Nanobody design against Vibrio DNA polymerase V

The target was DNA polymerase V from Vibrio, possibly a single domain of it: MKLIPLKPHAGIVGFESYADEHKMLDLSLDDFVERPSSSFLAIINGNSMEGVGLFDGDPVLVDRSLDAKTGDIVVAVLNGELTVKIIDIENRLLISASPQYRPVVIDELDEFTVEGVCSFSLRMFRPSHLLAR

The starting binder was this nanobody, numbered sequentially along the chain: EVKLVESGGGLVQPGGSLRLSCAASGGTSSSYPMGWYRQTPGKQRDLVADISYLGFPDYGDSVKGRFTISRDNTKNTVYLQMNSLKPEDTAVYYCARPKGPTFKTRREEDLYWGQGTQVTVSS

Predicted complex (target, then binder):
């Protein structure tokens, strides 16, 4: 796959540099997956994470080798329920990226584990057979 | 009280295979990852493989492509298939599971441990 970096235009006169910015990079989409053997794709369901750009049906790459930090988007299991949220380790919270949802507290007696840290997502603007449910 | 019981260790020639099992009982329903660690004398326990409740694995670099971790949640059992065994795989293999909620992976003090099973690879 060839990566062509596109320069944002500074208003209506931004076309003069376009040819100089057409450098071909020989990249695969797999090059963005740092640890394929520790990673999997999850499909976003619902609207609770729209504030961070994750929409229903979007795949996210989840890396199980990463240690979660406050502010990370994680795939986690809380009391047997799979969820995708922003983690706040200091306050023991799972936070949605939507005003419609309140933070969930992780109590000491809860069964909780992080399945992995989300590193990036894909948005398909045309239907894909690879993401068929 | 969580109890982890390993089995399947033994003596095997280089290039051979073994399958380890770890059965969990007592309070082990079941949203937790489970994993295998190994230890040689005088060294810390090293991660061999870990598997999430949903079946997603993570492997140590030295075993990638040779070992396969799997789980059966209906039996609360995790398995480690070890192929293409080398003398450097000789160790005591321990099964482990988190004690409670965890935001950090694989710290020894945060895990329940099994008794260990010896794996010896020698000609």
């Amino acid at each position: 796959m060839k990566l062509i970096p596109l320069k944002p235009h500074a208003g209506i006169v931004g076309f003069e540099s376009y040819a100089d910015e057409h450098k071909m990079l020989d990249l695969s989409l797999d090059d963005f997956v740092e640890r394929p053997s520790s990673s999997f794709l999850a499909i976003i369901n619902g609207n609770s994470m729209e504030g961070v750009g994750l929409f229903d049906g979007d795949p996210v790459l989840v890396d199980r080798s990463l240690d979660a930090k406050t502010g990370d988007i994680v795939v986690a299991v809380l009391n047997g329920e799979l969820t995708v949220k922003i983690i706040d380790i200091e306050n023991r919270l799972l936070i949605s990226a939507s005003p419609q949802y309140r933070p969930v507290v992780i109590d000491e007696l809860d069964e909780f584990t992080v399945e992995g840290v989300c590193s990036f997502s894909l948005r398909m603007f045309r239907p894909s057979h690879l993401l068929a449910r | 009280e969580v109890k982890l019981v390993e089995s399947g260790g033994g003596l095997v020639q280089p290039g051979g295979s073994l399958r380890l099992s770890c059965a969990a009982s007592g309070g082990t329903s079941s949203s937790y990852p489970m994993g295998w660690y190994r230890q040689t004398p005088g060294k810390q326990r090293d991660l061999v493989a870990d598997i999430s409740y949903l079946g997603f694995p993570d492997y140590g670099d030295s075993v990638k492509g040779r070992f396969t971790i799997s789980r059966d949640n209906t039996k609360n059992t995790v398995y480690l298939q070890m192929n293409s065994l080398k003398p450097e795989d000789t160790a005591v293999y321990y099964c482990a599971r988190p004690k409670g909620p965890t935001f950090k992976t694989r710290r020894e003090e945060d895990l329940y441990w099994g008794q260990g099973t010896q794996v010896t690879v020698s000609s």

Nothing was tested at the bench, so all structures and effects on binding are a model's predictions.

Round 1 combined P33->R in CDR1 with P101->N and F103->I in CDR3, and predicted binding was weaker than for the starting design, which remained the baseline. Originally, binder P33 lay against target T113, P101 grazed the target around D107 and E108, and F103 nestled among target I87, I89, R92, I106 and F112. The mutant could not be placed reliably, so its contacts were unknown. Taking an aromatic ring out of that largely hydrophobic patch may have hurt, but the three mutations were not separated.

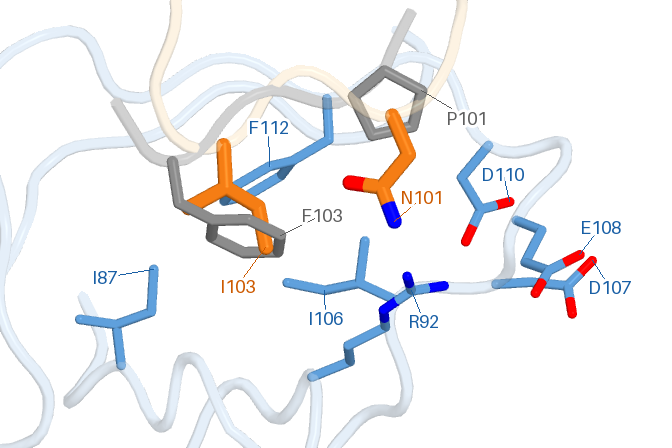
F103->I and P101->N with target I87, R92, I106, E108 and F112, showing old side chains in gray, new ones in orange and target residues in blue. Each close-up shows one of several predicted models, with close polar atoms joined by dashes; some don't hold up in repeat predictions, and the text doesn't count them.

In round 2, Y32->K, P33->Q and P101->Y together were predicted to impair binding. In the baseline, the CDR1 neighbors Y32 and P33 rested on target E111 and T113, respectively. A lysine might seem a natural partner for that glutamate, but no dependable structure emerged to show a salt bridge, or to show how a bulky tyrosine would fit at binder position 101.

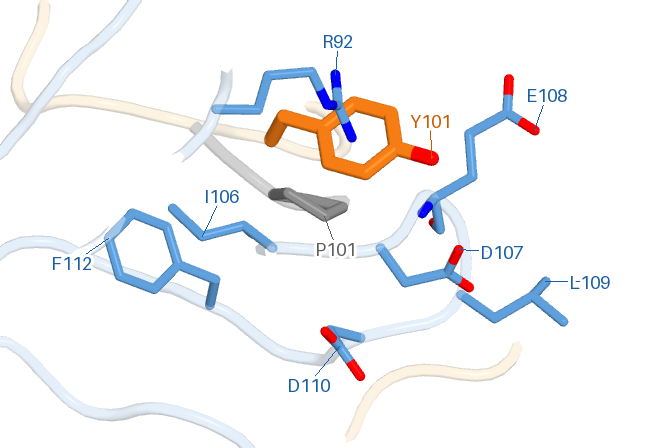
P101->Y beside target R92, I106, D107, E108, D110 and F112.

Round 3 tried F56->P in CDR2, and predicted binding was essentially unchanged, so the mutation was not kept. Like the phenylalanine, the proline packed against target F40 and made a backbone hydrogen bond to target R64. Nearby, binder Y53 gained contact with target V77 and L82, while binder D58 lost its hydrogen bond to target S38. An aromatic ring appeared dispensable at position 56.

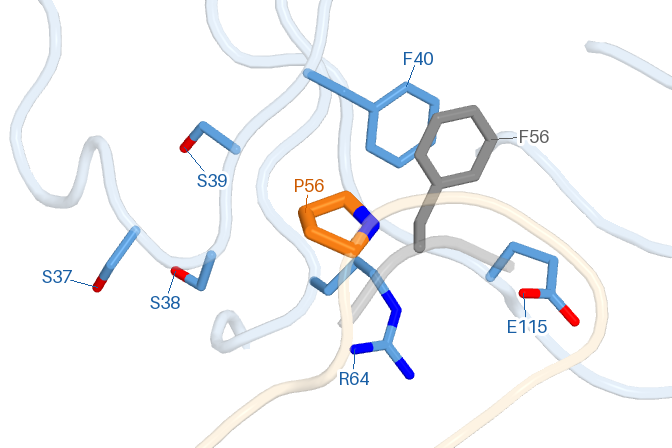
F56->P with target S38, F40, R64 and E115.

The round 4 set of S31->M, S52->R and G100->F, one in each CDR, was predicted to destabilize the complex. Binder S31 and S52 had hydrogen-bonded to target E111 and E115, respectively, and G100 had just brushed target F112. The model found no trustworthy arrangement for the mutant. All three mutations put large side chains in place of small residues close to the target, so crowding was a plausible cause.

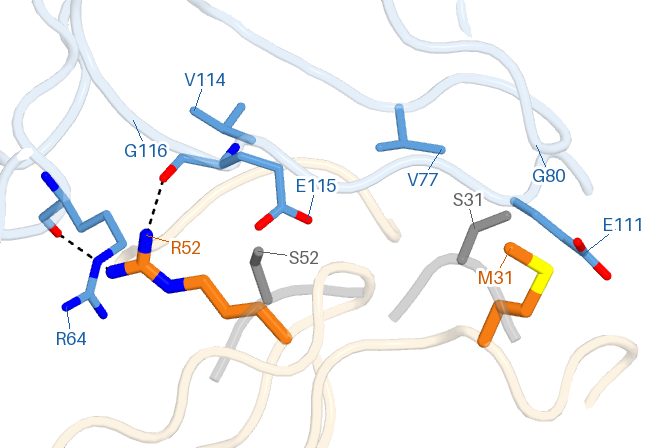
S31->M and S52->R with target R64, V77, G80, E111 and E115.

With S52->L, Y59->N and F103->M in round 5, predicted binding was reduced. Leucine could not offer the hydroxyl that binder S52 had presented to target E115, and methionine lacked the flat ring that F103 had set among the target's isoleucines. Binder Y59 had only skimmed target S37 and S38. The mutant's position was too uncertain to read new contacts, and no single mutation could be blamed.

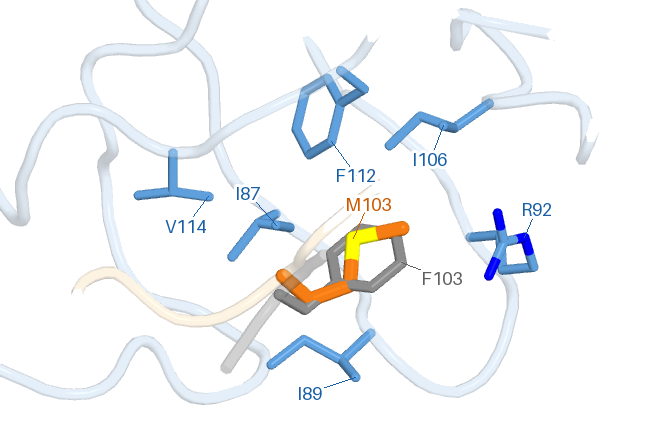
F103->M among target I87, I89, R92, I106, F112 and V114.

Round 6 made the CDR1 mutation S30->R, which left predicted binding about where it was. Neither the serine nor the arginine held a lasting contact with the target. The added positive charge apparently found no partner, despite the target's acidic residues, and the baseline kept its serine.

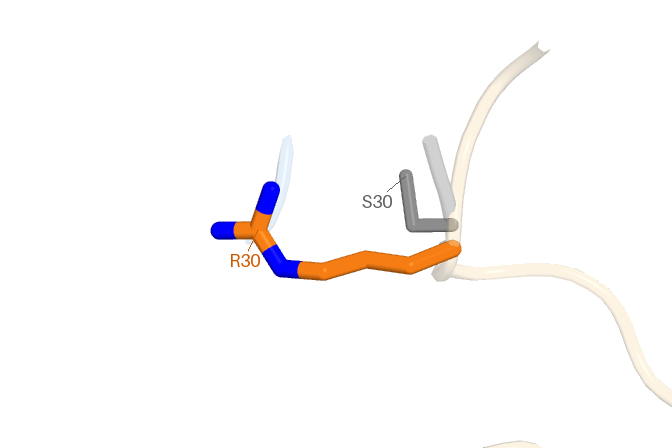
S30->R on the binder, with no target residue near enough to be drawn.

In round 7, D50->W, F56->I and P101->R gave weaker predicted binding. Binder D50 had formed a salt bridge with target R64, which tryptophan could not reproduce, and F56 had leaned on target F40. Arginine at binder position 101 might in principle have reached the acidic target residues D107, E108 and D110. With no reliable placement of the mutant, neither that pairing nor the cost of losing the salt bridge could be judged.

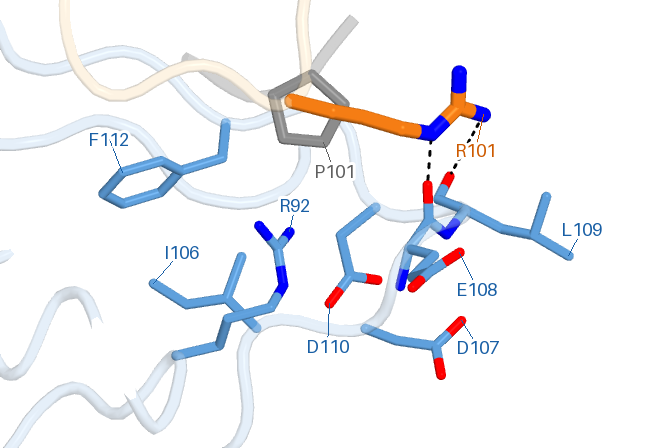
P101->R beside target R92, D107, E108, D110 and F112.

S29->G, in round 8, made no appreciable difference to predicted binding and was not adopted. Serine and glycine alike made only glancing contact with target E111, which suggested that the hydroxyl at this CDR1 position contributed little.

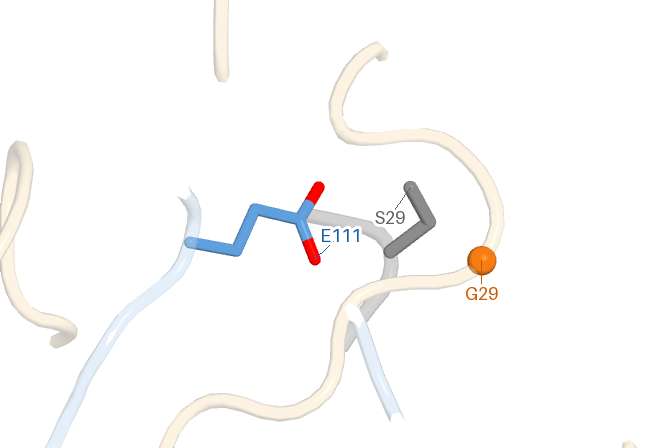
S29->G near target E111.

Round 9 tested L54->I in CDR2, and predicted binding held steady. Isoleucine sat against target L82 and E115 just as leucine had. The two side chains have the same size and similar hydrophobicity, and this surface seemed indifferent to where the chain branched. The baseline retained leucine.

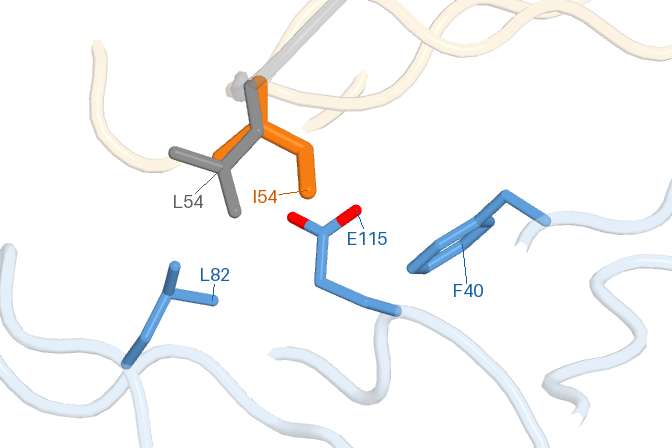
L54->I with target F40, L82 and E115.

In round 10, F103->Y left predicted binding roughly unchanged. The tyrosine preserved the packing with target I87, I89 and F112 but gave up that with R92 and I106. Elsewhere, binder Y53 gained a backbone hydrogen bond to target E115, which may have offset the loss. The starting design was still the baseline.

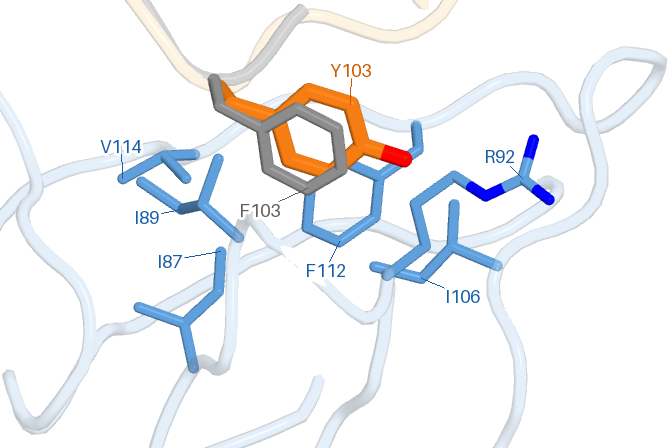
F103->Y among target I87, I89, R92, I106, F112 and V114.

Round 11 introduced T102->V in CDR3, which was predicted to stabilize the complex. Threonine had made a backbone-to-backbone hydrogen bond with target F112. Valine kept it, added another with target V114, and packed against T113 between them on the same strand. Valine resembles threonine in shape, with a methyl in place of the hydroxyl, and favors an extended backbone, so it probably helped CDR3 lie along the target strand. Binder Y53 and P101 also gained packing on target V77 and I106, respectively, while binder S52 stopped packing on target R64 and binder D58 lost its bond to target S38. This design became the baseline.

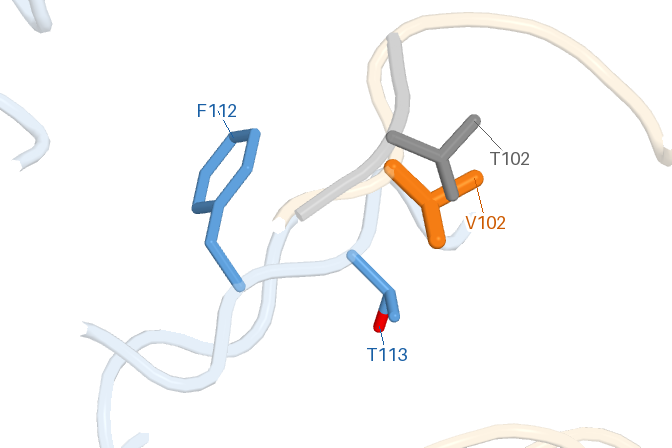
T102->V alongside target F112 and T113.

On that baseline, round 12 tried L54->Y, with no clear effect on predicted binding. Leucine had contacted target F40, L82 and E115. Tyrosine kept L82, reached V77 and hydrogen-bonded to the backbone of target G80. At the same time, binder S31 lost its own bond to G80 and binder Y53 came away from V77. The tyrosine thus seemed to take over contacts that other residues had already supplied, and it was not carried forward.

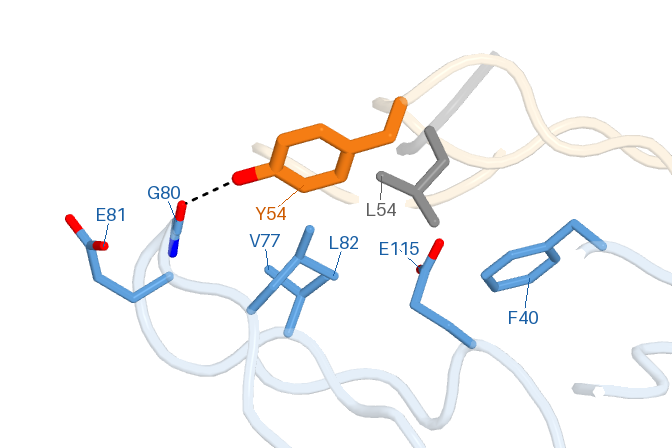
L54->Y with target F40, V77, G80, L82 and E115.

Round 13 combined S29->N and S31->N in CDR1 with D110->E in the binder's CDR3, and predicted binding was improved. Binder N31 kept the serine's hydrogen bond and packing with target E111, though not its bond to the backbone of target G80. Neither N29 nor E110 of the binder touched the target consistently. The gains lay elsewhere: binder T28 packed against target E111, Y53 packed against target E115, and L54 made a backbone hydrogen bond to E115, although binder T105 lost a bond to target D67. The loops may have settled more closely around the two glutamates, but no one mutation could be credited. All three joined T102->V in the baseline.

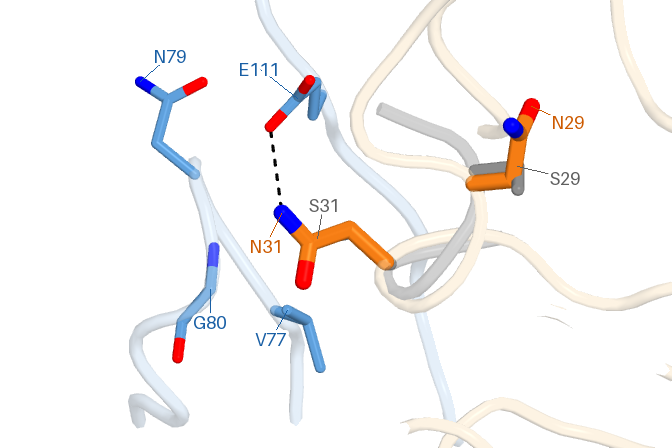
S31->N and S29->N with target V77, N79, G80 and E111.

With N31->V, P98->L and F103->Y in round 14, the modelled interface deteriorated sharply. Binder V31 packed against target E111 and T113 but could not make the asparagine's hydrogen bond to E111. Binder position 98 had no lasting target contact before or after. Y103 lost the packing with target R92 and I106 and gained a backbone-to-backbone bond with target A68. The binder as a whole shifted, and its T28 and Y32 lost their contacts with E111. New contacts, including a salt bridge from binder D50 to target R64, evidently did not compensate.

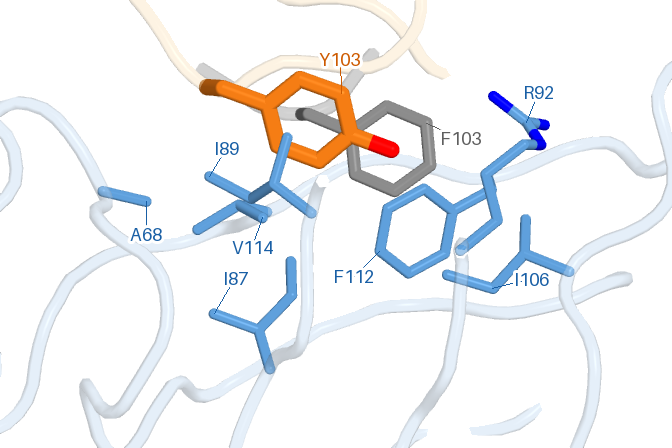
F103->Y with target A68, I87, I89, R92, I106 and F112.

Round 15 brought in N31->L, Y53->V and L54->W, and predicted binding was much weaker. Binder L31 hardly reached target E111, and T28 and Y32 lost their hold on it too, although S30 picked it up. Y53 had covered target V77, L82 and E115, whereas the smaller valine only grazed T113 and E115. W54 retained just L82 of the leucine's three packing partners. Both backbone hydrogen bonds from these CDR2 positions to E115 disappeared. Disturbing the contacts at both glutamates together probably explained the size of the drop.

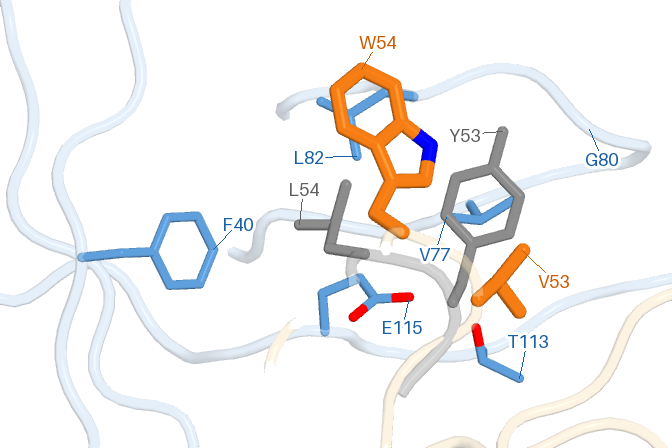
L54->W and Y53->V with target F40, V77, L82, T113 and E115.

Round 16 applied F103->Y alone to the baseline from round 13, and it was predicted to impair binding severely. The tyrosine still packed among target I87, I89, I106 and F112, but no longer against R92. Farther away, binder Y53 lost its packing on target E115, and binder D58 lost its salt bridge with target R64. These changes did not fully explain so large an effect. The same mutation had been neutral in round 10, so its cost depended on the rest of the binder, perhaps because the newer interface had less freedom to accommodate a hydroxyl. It may also have accounted for much of the decline in round 14.

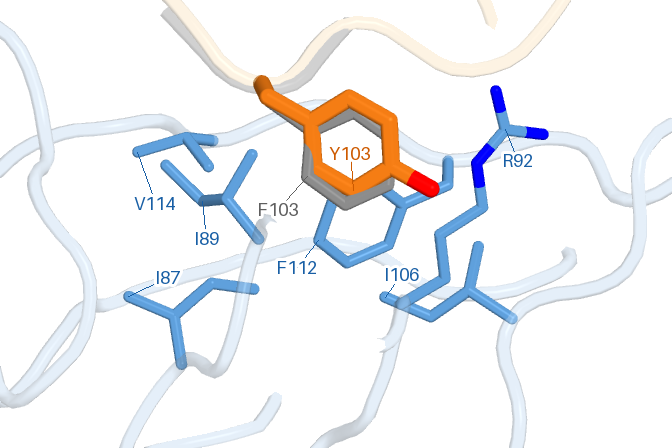
F103->Y surrounded by target I87, I89, R92, I106, F112 and V114.

In round 17, Y53->L was predicted to destabilize the complex. The tyrosine had spanned target V77, L82 and E115 and made a backbone hydrogen bond to E115, while leucine touched only V77. Binder L54 lost its backbone bond to E115 as well. Hydrophobicity alone seemed insufficient here, and the broad ring may have helped hold CDR2 against the glutamate, a reading consistent with the valine in round 15.

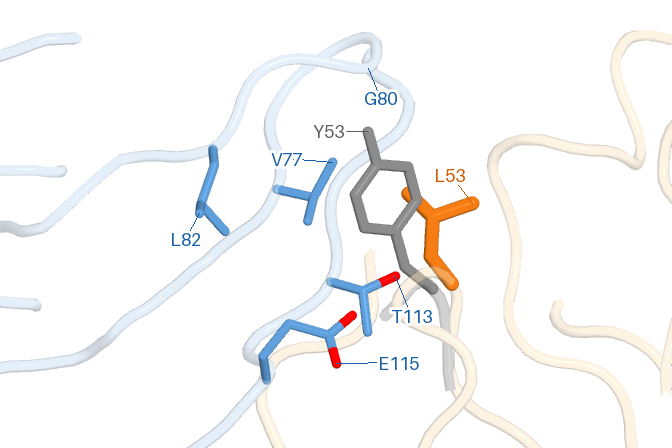
Y53->L with target V77, G80, L82, T113 and E115.

The best design overall was the baseline from round 13, carrying S29->N, S31->N, T102->V and D110->E. Its predicted binding was much stronger than that of the starting nanobody, with moderate confidence in the modelled interface.

Its sequence was: EVKLVESGGGLVQPGGSLRLSCAASGGTNSNYPMGWYRQTPGKQRDLVADISYLGFPDYGDSVKGRFTISRDNTKNTVYLQMNSLKPEDTAVYYCARPKGPVFKTRREEELYWGQGTQVTVSS

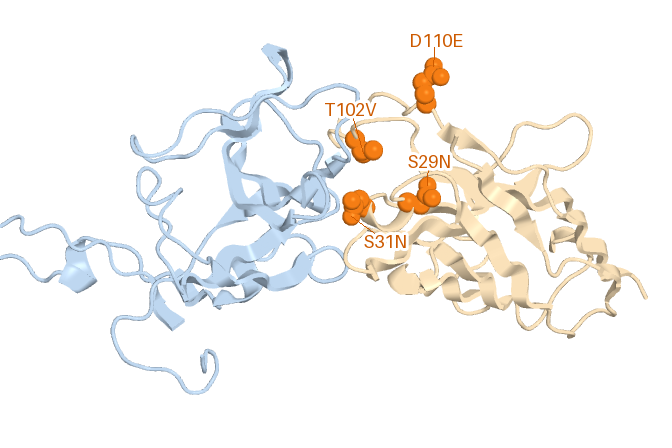
The whole final complex, with the target in pale blue, the binder in pale orange and the side chains that differ from the start as orange spheres.

Taken together, the predictions favored a binder whose CDR3 paired its backbone with the target strand from F112 to V114. A small, branched, nonpolar valine suited binder position 102, and it was the only mutation predicted to improve binding by itself. Next to it, phenylalanine at 103 filled the patch formed by target I87, I89, R92, I106 and F112. In CDR2, the favored design set an aromatic Y53 and an aliphatic L54 on the surface made by target F40, V77 and L82. Their backbones and the small, polar S52 hydrogen-bonded to target E115, and the acidic binder residue D58 paired with target R64. In CDR1, the polar T28 and N31 hydrogen-bonded to target E111, with Y32 packed against it and P33 against target T113.

The predictions argued against replacing binder Y53 with a smaller aliphatic residue, and against tyrosine at 103 once the other favored mutations were present. Hydrophobic residues at binder position 31, bulky ones at 52, and replacements of P33 or P101 also looked risky, though they were seen only in combinations. Binder positions 29, 30, 54 and 56 tolerated the single mutations tried, without any predicted gain.